User: The target is the ribosomal protein S18 alanine acetyltransferase from Euryarchaeota: MEKVVIRNVRKNDINEIMNIENDSFVEGISESRDAFLNRINTFSDGFLVLEVDSEVLGYISSEIWEYFENIDEKMFNLNHDIKKVHNINGSELYISSIGVLKKHRKKGYGNLLFNELIERITKKYKISSMILTVSAKWNAAIKLYEKNGFKKIGILKEFFEDDECSDGILMRKYI

The starting design is a 68-residue minibinder: MPTFDELKNKILSGMSSDDQLLLMNLQSKGGNDEAAFERARKEVESATPEEKAALRKQIAEEDIEEIK

Backbone model:
């Protein structure tokens, strides 16, 4: 019987995480191996993987930030150094990345990862808000985050280095 | 005595993979407590195959799969 398991990341998950990253995101949006290793080493409590029959099919990563009403846009830069901004005494959960293998999409795996992260982090840390970026091209995702209580708070012009130089939409939800 | 998590995992392991996933998705919307689990369990157990297909379609349409 196949078993769905969500667990904290381990360092040896890195190759499977990079497979998901490169499957899910094009060059210019996908992030580096070093960025993900840094996340694993810095805040594994906020980095979950989803397995089915011991195969890692998806991941979600996050950081805890000090809350600012007006955030420096450079904090959202792809590949930024989590060690410079992560603060377990902060009150804002930044969801830095979620990816699910394309062939395993539309099965609710992303929602399971998202909801489990929120549950684990809010149980252990004092979080008052959540923040994320989403490509302006991903209208369905933007609508879904709005349905989940996120509101648009800004636009990062030409944020992604994909072929279209897509804008990033900043979205924040208060808890 | 077993924890709620241990009991939940035992119950899930006795279900088909498709029903297990459906239950997990239904519960995740209501929280991780025992009441949310029992509501999701009852919904899956009482659902016809057609009702399960409709629920899976809704889950597929509302799945969060990409954040950067």
């Amino acid at each position: 019987m196949e078993k769905v398991v969500i667990r904290n990341v381990r360092k040896n998950d890195i190759n499977e995480i990079m497979n998901i990253e490169n499957d899910s995101f094009v060059e210019g949006i996908s992030e580096s191996r070093d960025a993900f290793l840094n996340r694993i080493n810095t805040f594994s409590d906020g980095f979950l993987v989803l397995e089915v029959d011991s195969e890692v099919l998806g991941y979600i990563s996050s950081e805890i930030w000090e809350y600012f009403e007006n955030i420096d846009e450079k904090m959202f830069n792809l590949n930024h150094d989590i060690k410079k901004v992560h603060n377990i005494n902060g009150s804002e959960l930044y969801i830095s990345s979620i990816g699910v293998l394309k062939k395993h999409r539309k099965k609710g795996y992303g929602n399971l990862l998202f909801n489990e992260l929120i549950e684990r982090i809010t149980k252990k840390y004092k979080i008052s808000s959540m923040i994320l970026t989403v490509s302006a091209k991903w209208n369905a995702a933007i609508k879904l985050y709005e349905k989940n209580g996120f509101k648009k708070i800004g636009i990062l012009k030409e944020f992604f280095e994909d072929d279209e130089c897509s804008d990033g939409i900043l979205m924040r939800k208060y808890i | 005595m077993p924890t709620f998590d241990e009991l939940k995992n035992k119950i899930l392991s006795g279900m088909s993979s498709d029903d297990q996933l459906l239950l997990m998705n239904l519960q995740s919307k209501g929280g991780n407590d025992e009441a949310a689990f029992e509501r999701a369990r009852k919904e899956v157990e009482s659902a016809t195959p057609e009702e399960k297909a409709a629920l899976r379609k809704q889950i597929a349409e509302e799945d969060i799969e990409e954040i950067k």

What does the site look like?

Advisor: The binder's second helix lies against target V4, Y109 and L112. Along its tail, binder D63 hydrogen-bonds to the target backbone from G108 to N111, binder I64 and I67 sit near target I98 and Y145, and binder K68 reaches target E21, F25 and E31. All structures and outcomes here are computed, not measured.

User: Each round builds on the best design so far. Gain, loss or no change from Q20Y?

Advisor: No predicted change. On the second helix, glutamine only grazes target E2 and V4, while tyrosine rests against V4 and L112. The added contact brings no clear benefit, so Q20 stays.

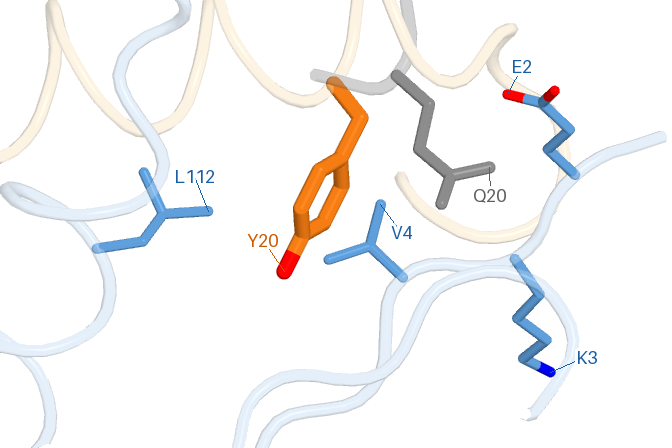
Q20Y near target E2, V4 and L112, with the old side chain gray, the new one orange and target residues blue. Dashes in these pictures mark polar contacts in a single prediction; some don't hold up in repeat predictions, and the text doesn't count them.

User: Does N25Y tend to improve or spoil binding?

Advisor: It is predicted to spoil it. This helix asparagine hydrogen-bonds to the backbone of target K107 and touches G108 and L112. Tyrosine finds no lasting contact, perhaps because its ring is too bulky here.

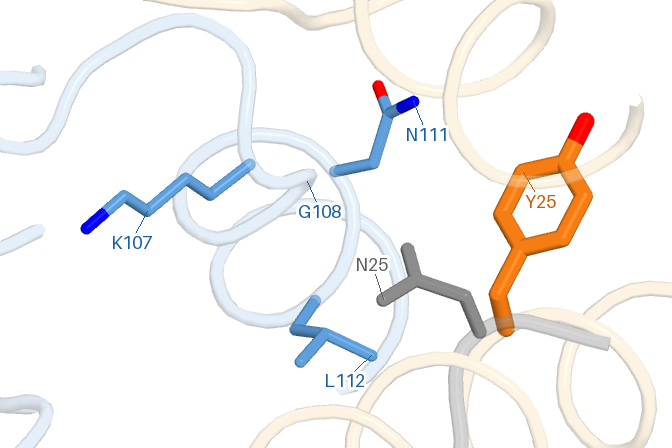
N25Y beside target K107, G108 and L112.

User: After S17L, does the binder attach better?

Advisor: Yes, it is modelled to attach better. On the second helix, serine's hydrogen bond to the target E2 backbone gives way to leucine packing against E2 and V52. Covering that nonpolar valine plausibly explains the gain. S17L is carried forward.

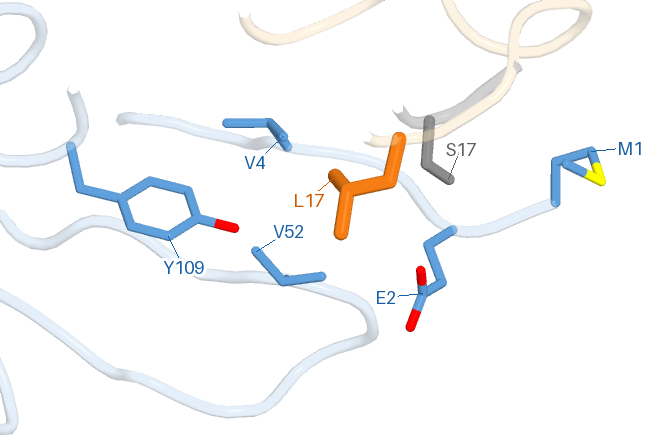
S17L with target E2, V4 and V52.

User: Gain, loss or no change from E66A?

Advisor: No change is expected. The tail glutamate touches target F25 and W138 and forms a salt bridge with R105. Alanine keeps only F25, so the bridge seems dispensable, though new bonds from binder E65 may compensate. The swap is not kept.

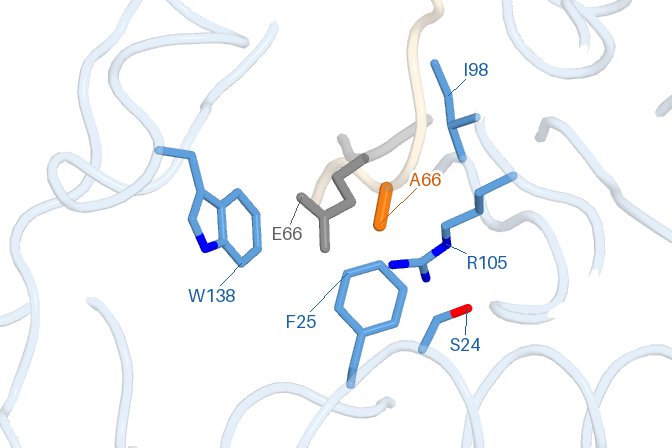
E66A near target F25, R105 and W138.

User: Does D63F+K68R improve or spoil binding?

Advisor: It spoils predicted binding badly. Phenylalanine touches target K106 and A140 but cannot make aspartate's hydrogen bonds to the G108, G110 and N111 backbone. Arginine preserves the salt bridges to target E21 and E31. That points toward D63F, although neither swap is isolated.

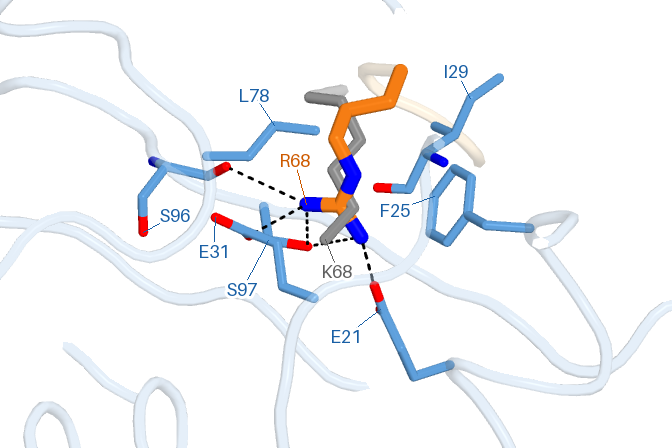
K68R among target E21, F25, E31 and S97.

User: Does the binder attach better with L17I+I59T?

Advisor: No, it is predicted to attach less well. Isoleucine keeps target E2 and V52 and adds K3, while binder position 59, on the fourth helix, hardly reaches the target either way. The contacts don't explain the loss.

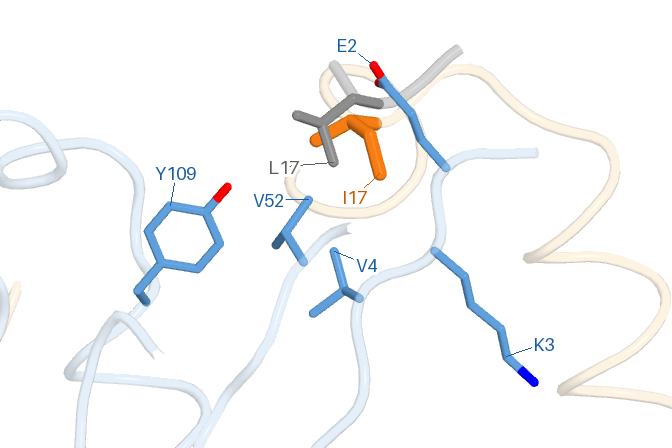
L17I beside target E2, K3 and V52.

User: Gain, loss or no change from M24R+N25R+I67P?

Advisor: A large predicted loss, and the binder can no longer be placed reliably. Proline lacks the amide hydrogen that may support I67's backbone pairing with target I98, and the arginines bring charge toward nonpolar target L112. Any of these could be responsible.

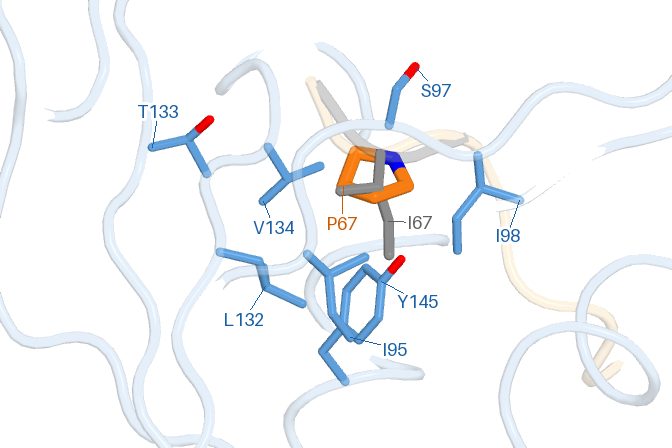
I67P with target I95, I98, L132 and Y145.

User: Does E65R tend to help or harm binding?

Advisor: It seems to do neither in the predictions. The tail glutamate lies against target R105 and bonds to the K106 backbone. Arginine puts like charge near R105, but its backbone bonds to target Y145, possibly an even trade.

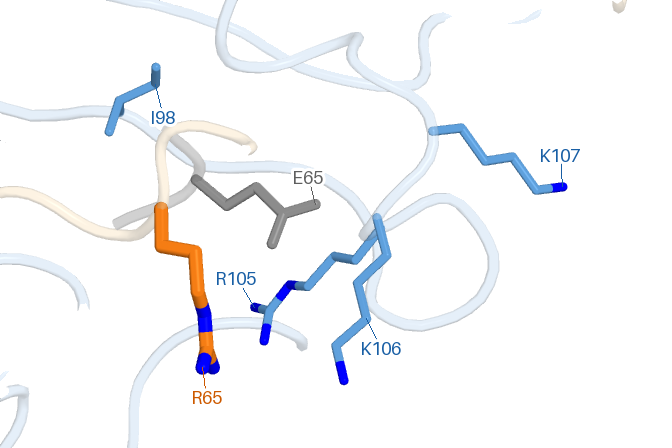
E65R near target R105 and K106.

User: After S13E+I64L+I67L, is attachment better?

Advisor: No, it is modelled about as before. On the first helix, serine's faint touch on target M1 becomes a salt bridge with K3. Both tail leucines keep much of the isoleucines' packing, including target Y145, suggesting some freedom in nonpolar shape.

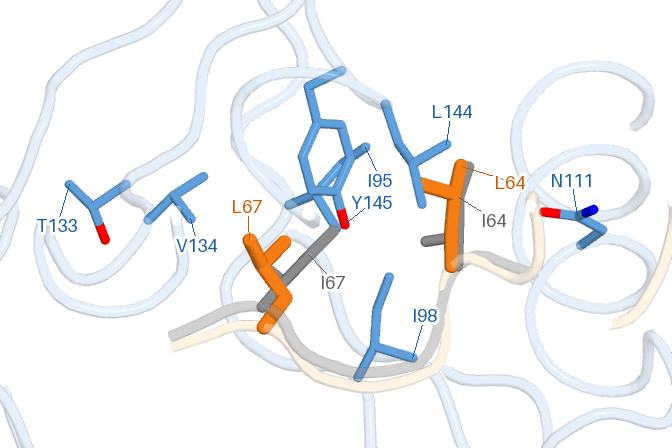
I64L and I67L among target I98, L144 and Y145.

User: Gain, loss or no change from M24L+E66Y+I67V?

Advisor: No computed change. Leucine covers target V4 and L112 as methionine does. Tyrosine keeps glutamate's packing without its polar bonds, and the smaller valine loses target I95 and F114 but still pairs with I98. The best design so far still carries only S17L.

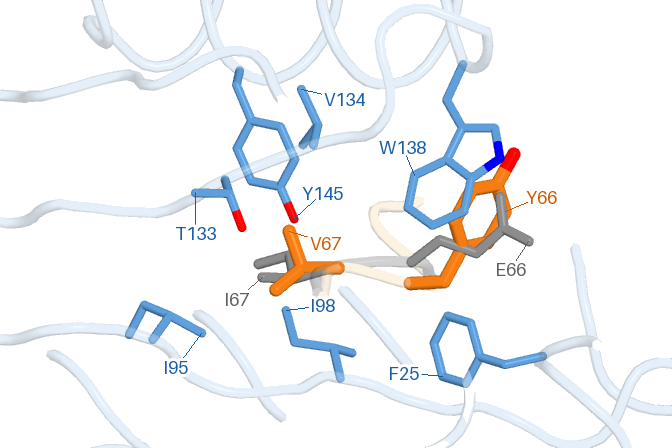
E66Y and I67V with target F25, I98 and W138.

User: Does D63Y+K68A improve or spoil binding?

Advisor: It is predicted to spoil it severely. Tyrosine touches target K106 but forfeits aspartate's hydrogen bonds. Alanine keeps target F25 and F160 while losing lysine's bonds to E21, E31, S97 and T133. Either loss of polar anchoring could matter.

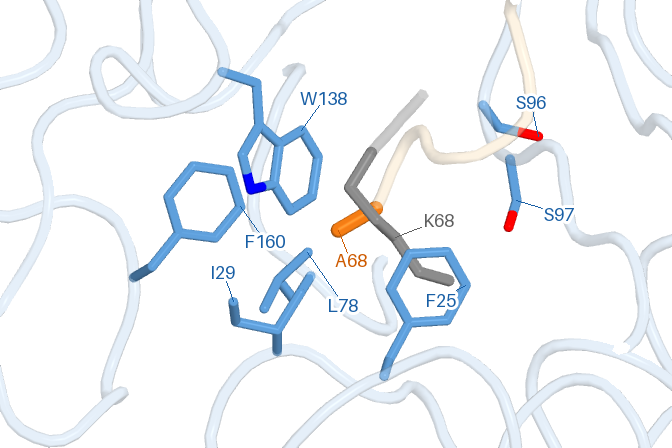
K68A near target F25, S97 and F160.

User: Does the binder attach better after Q20E+K68L?

Advisor: No, far less well in the model. Leucine retains packing on target F25, I29 and F160 but none of lysine's polar bonds. Glutamate trades a bond to the target E2 backbone for contact with V4, and its helix loses packing elsewhere, so both swaps are suspects.

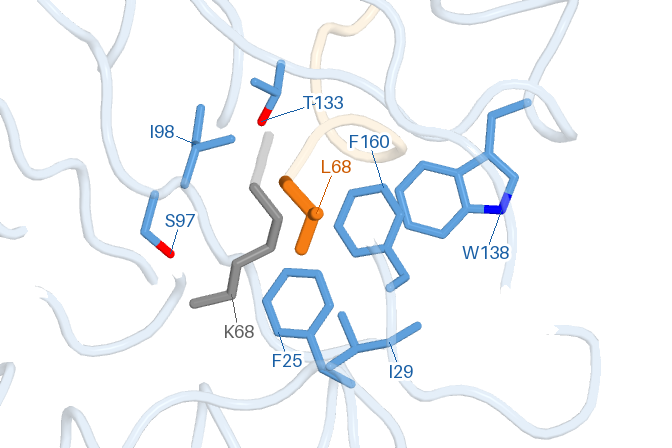
K68L beside target F25, I29 and F160.

User: Gain, loss or no change from N9E+S28I+E66A?

Advisor: A predicted gain. Binder position 9, on the first helix and previously unengaged, forms a salt bridge with target K3. On the second helix, isoleucine gives up serine's hydrogen bond to target N115 and adds packing against L112. Alanine again keeps only target F25. Since E66A alone is neutral, the helix swaps are the likelier contributors. All three are carried forward.

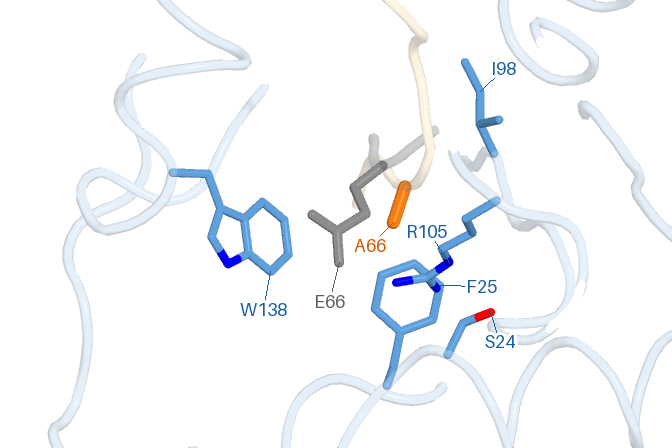
E66A with target F25, R105 and W138.

User: Does L21M+N32K+K68E tend to improve or spoil binding?

Advisor: It is expected to spoil it. Methionine extends the helix contact from target Y109 to G108 and L112, and the loop lysine replaces hydrogen bonds with salt bridges to target E116 and E119. Glutamate faces like charges at target E21 and E31, formerly salt-bridge partners, but this round cannot single out a cause.

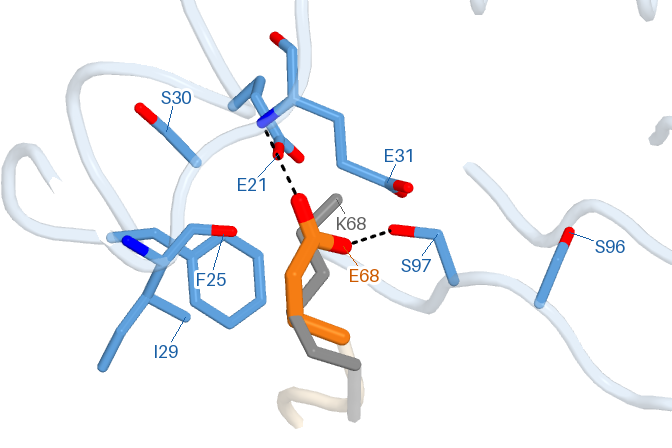
K68E among target E21, E31 and S97.

User: With M24L+A66P, does the binder attach better?

Advisor: Yes, it is predicted to attach better. Leucine keeps target L112 and loses V4, while proline adds target R105 to alanine's F25 contact. Its ring may hold the tail in a suitable shape, though neither swap is tested alone. Both are kept.

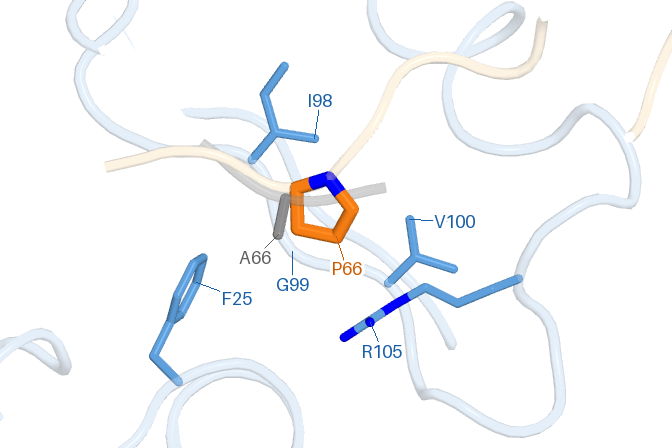
A66P beside target F25, V100 and R105.

User: Gain, loss or no change from K68D?

Advisor: No predicted change. Aspartate loses the salt bridges and sits near acidic target E21 and E31, yet keeps F25, I29 and the S97 hydrogen bond, and bonds to the E31 backbone. Hydrogen bonding may matter more here than charge, so repulsion alone is a doubtful explanation for the loss in the K68E round. K68 stays.

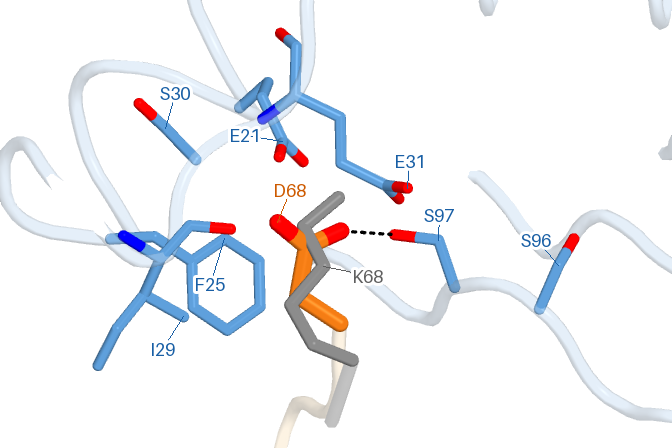
K68D near target E21, F25, E31 and S97.

User: Does L24N+I64N+E65D improve or spoil binding?

Advisor: It greatly spoils computed binding. Binder N24 still touches target L112. Binder N64 bonds to target Y145 but loses isoleucine's packing on that ring and F114. The shorter D65 loses the salt bridge to target K106. Putting a polar group in a nonpolar pocket is one plausible cause among these.

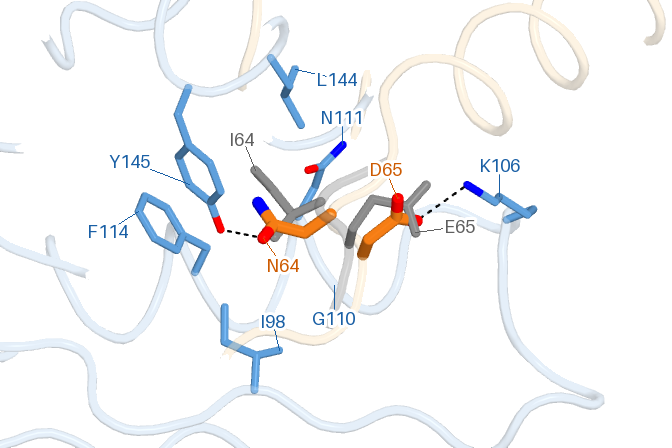
I64N and E65D with target K106, F114 and Y145.

User: Which design is best overall?

Advisor: The one carrying N9E+S17L+M24L+S28I+E66P, predicted to bind far better than the start, with a confidently modelled interface: MPTFDELKEKILSGMSLDDQLLLLNLQIKGGNDEAAFERARKEVESATPEEKAALRKQIAEEDIEPIK

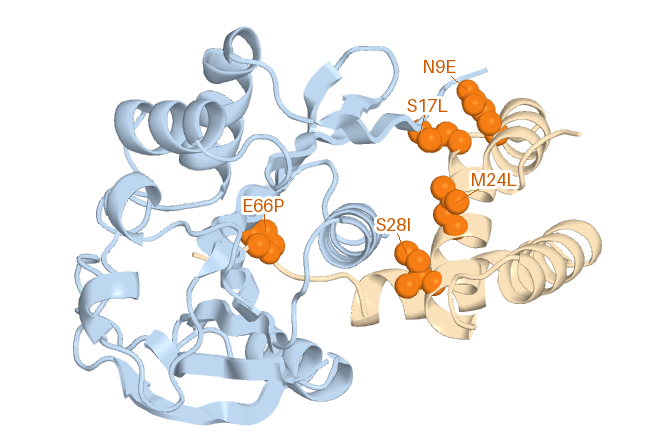
The final complex, with the target pale blue, the binder pale orange and side chains that differ from the start as orange spheres.

User: What does this target want from a binder?

Advisor: The predictions favor a tail anchored by hydrogen bonds and nonpolar packing. That means aspartate at binder 63 against the target backbone around G108, and aliphatic side chains at 64 and 67 near target Y145, with 67 pairing to the target I98 backbone. Positions 65 and 66 tolerate variety, with proline at 66 in the best design. At 68, lysine or aspartate serves, each bonding to target S97.

On the helices, they favor leucine at 17 against target V52 and asparagine over tyrosine at 25. Binder E9, facing target K3, and L24 and I28, covering target L112, have support only in combinations.

They suggest avoiding aromatics at 63, asparagine at 64, proline at 67 and nonpolar residues at 68, though each of those warnings comes from rounds with several swaps.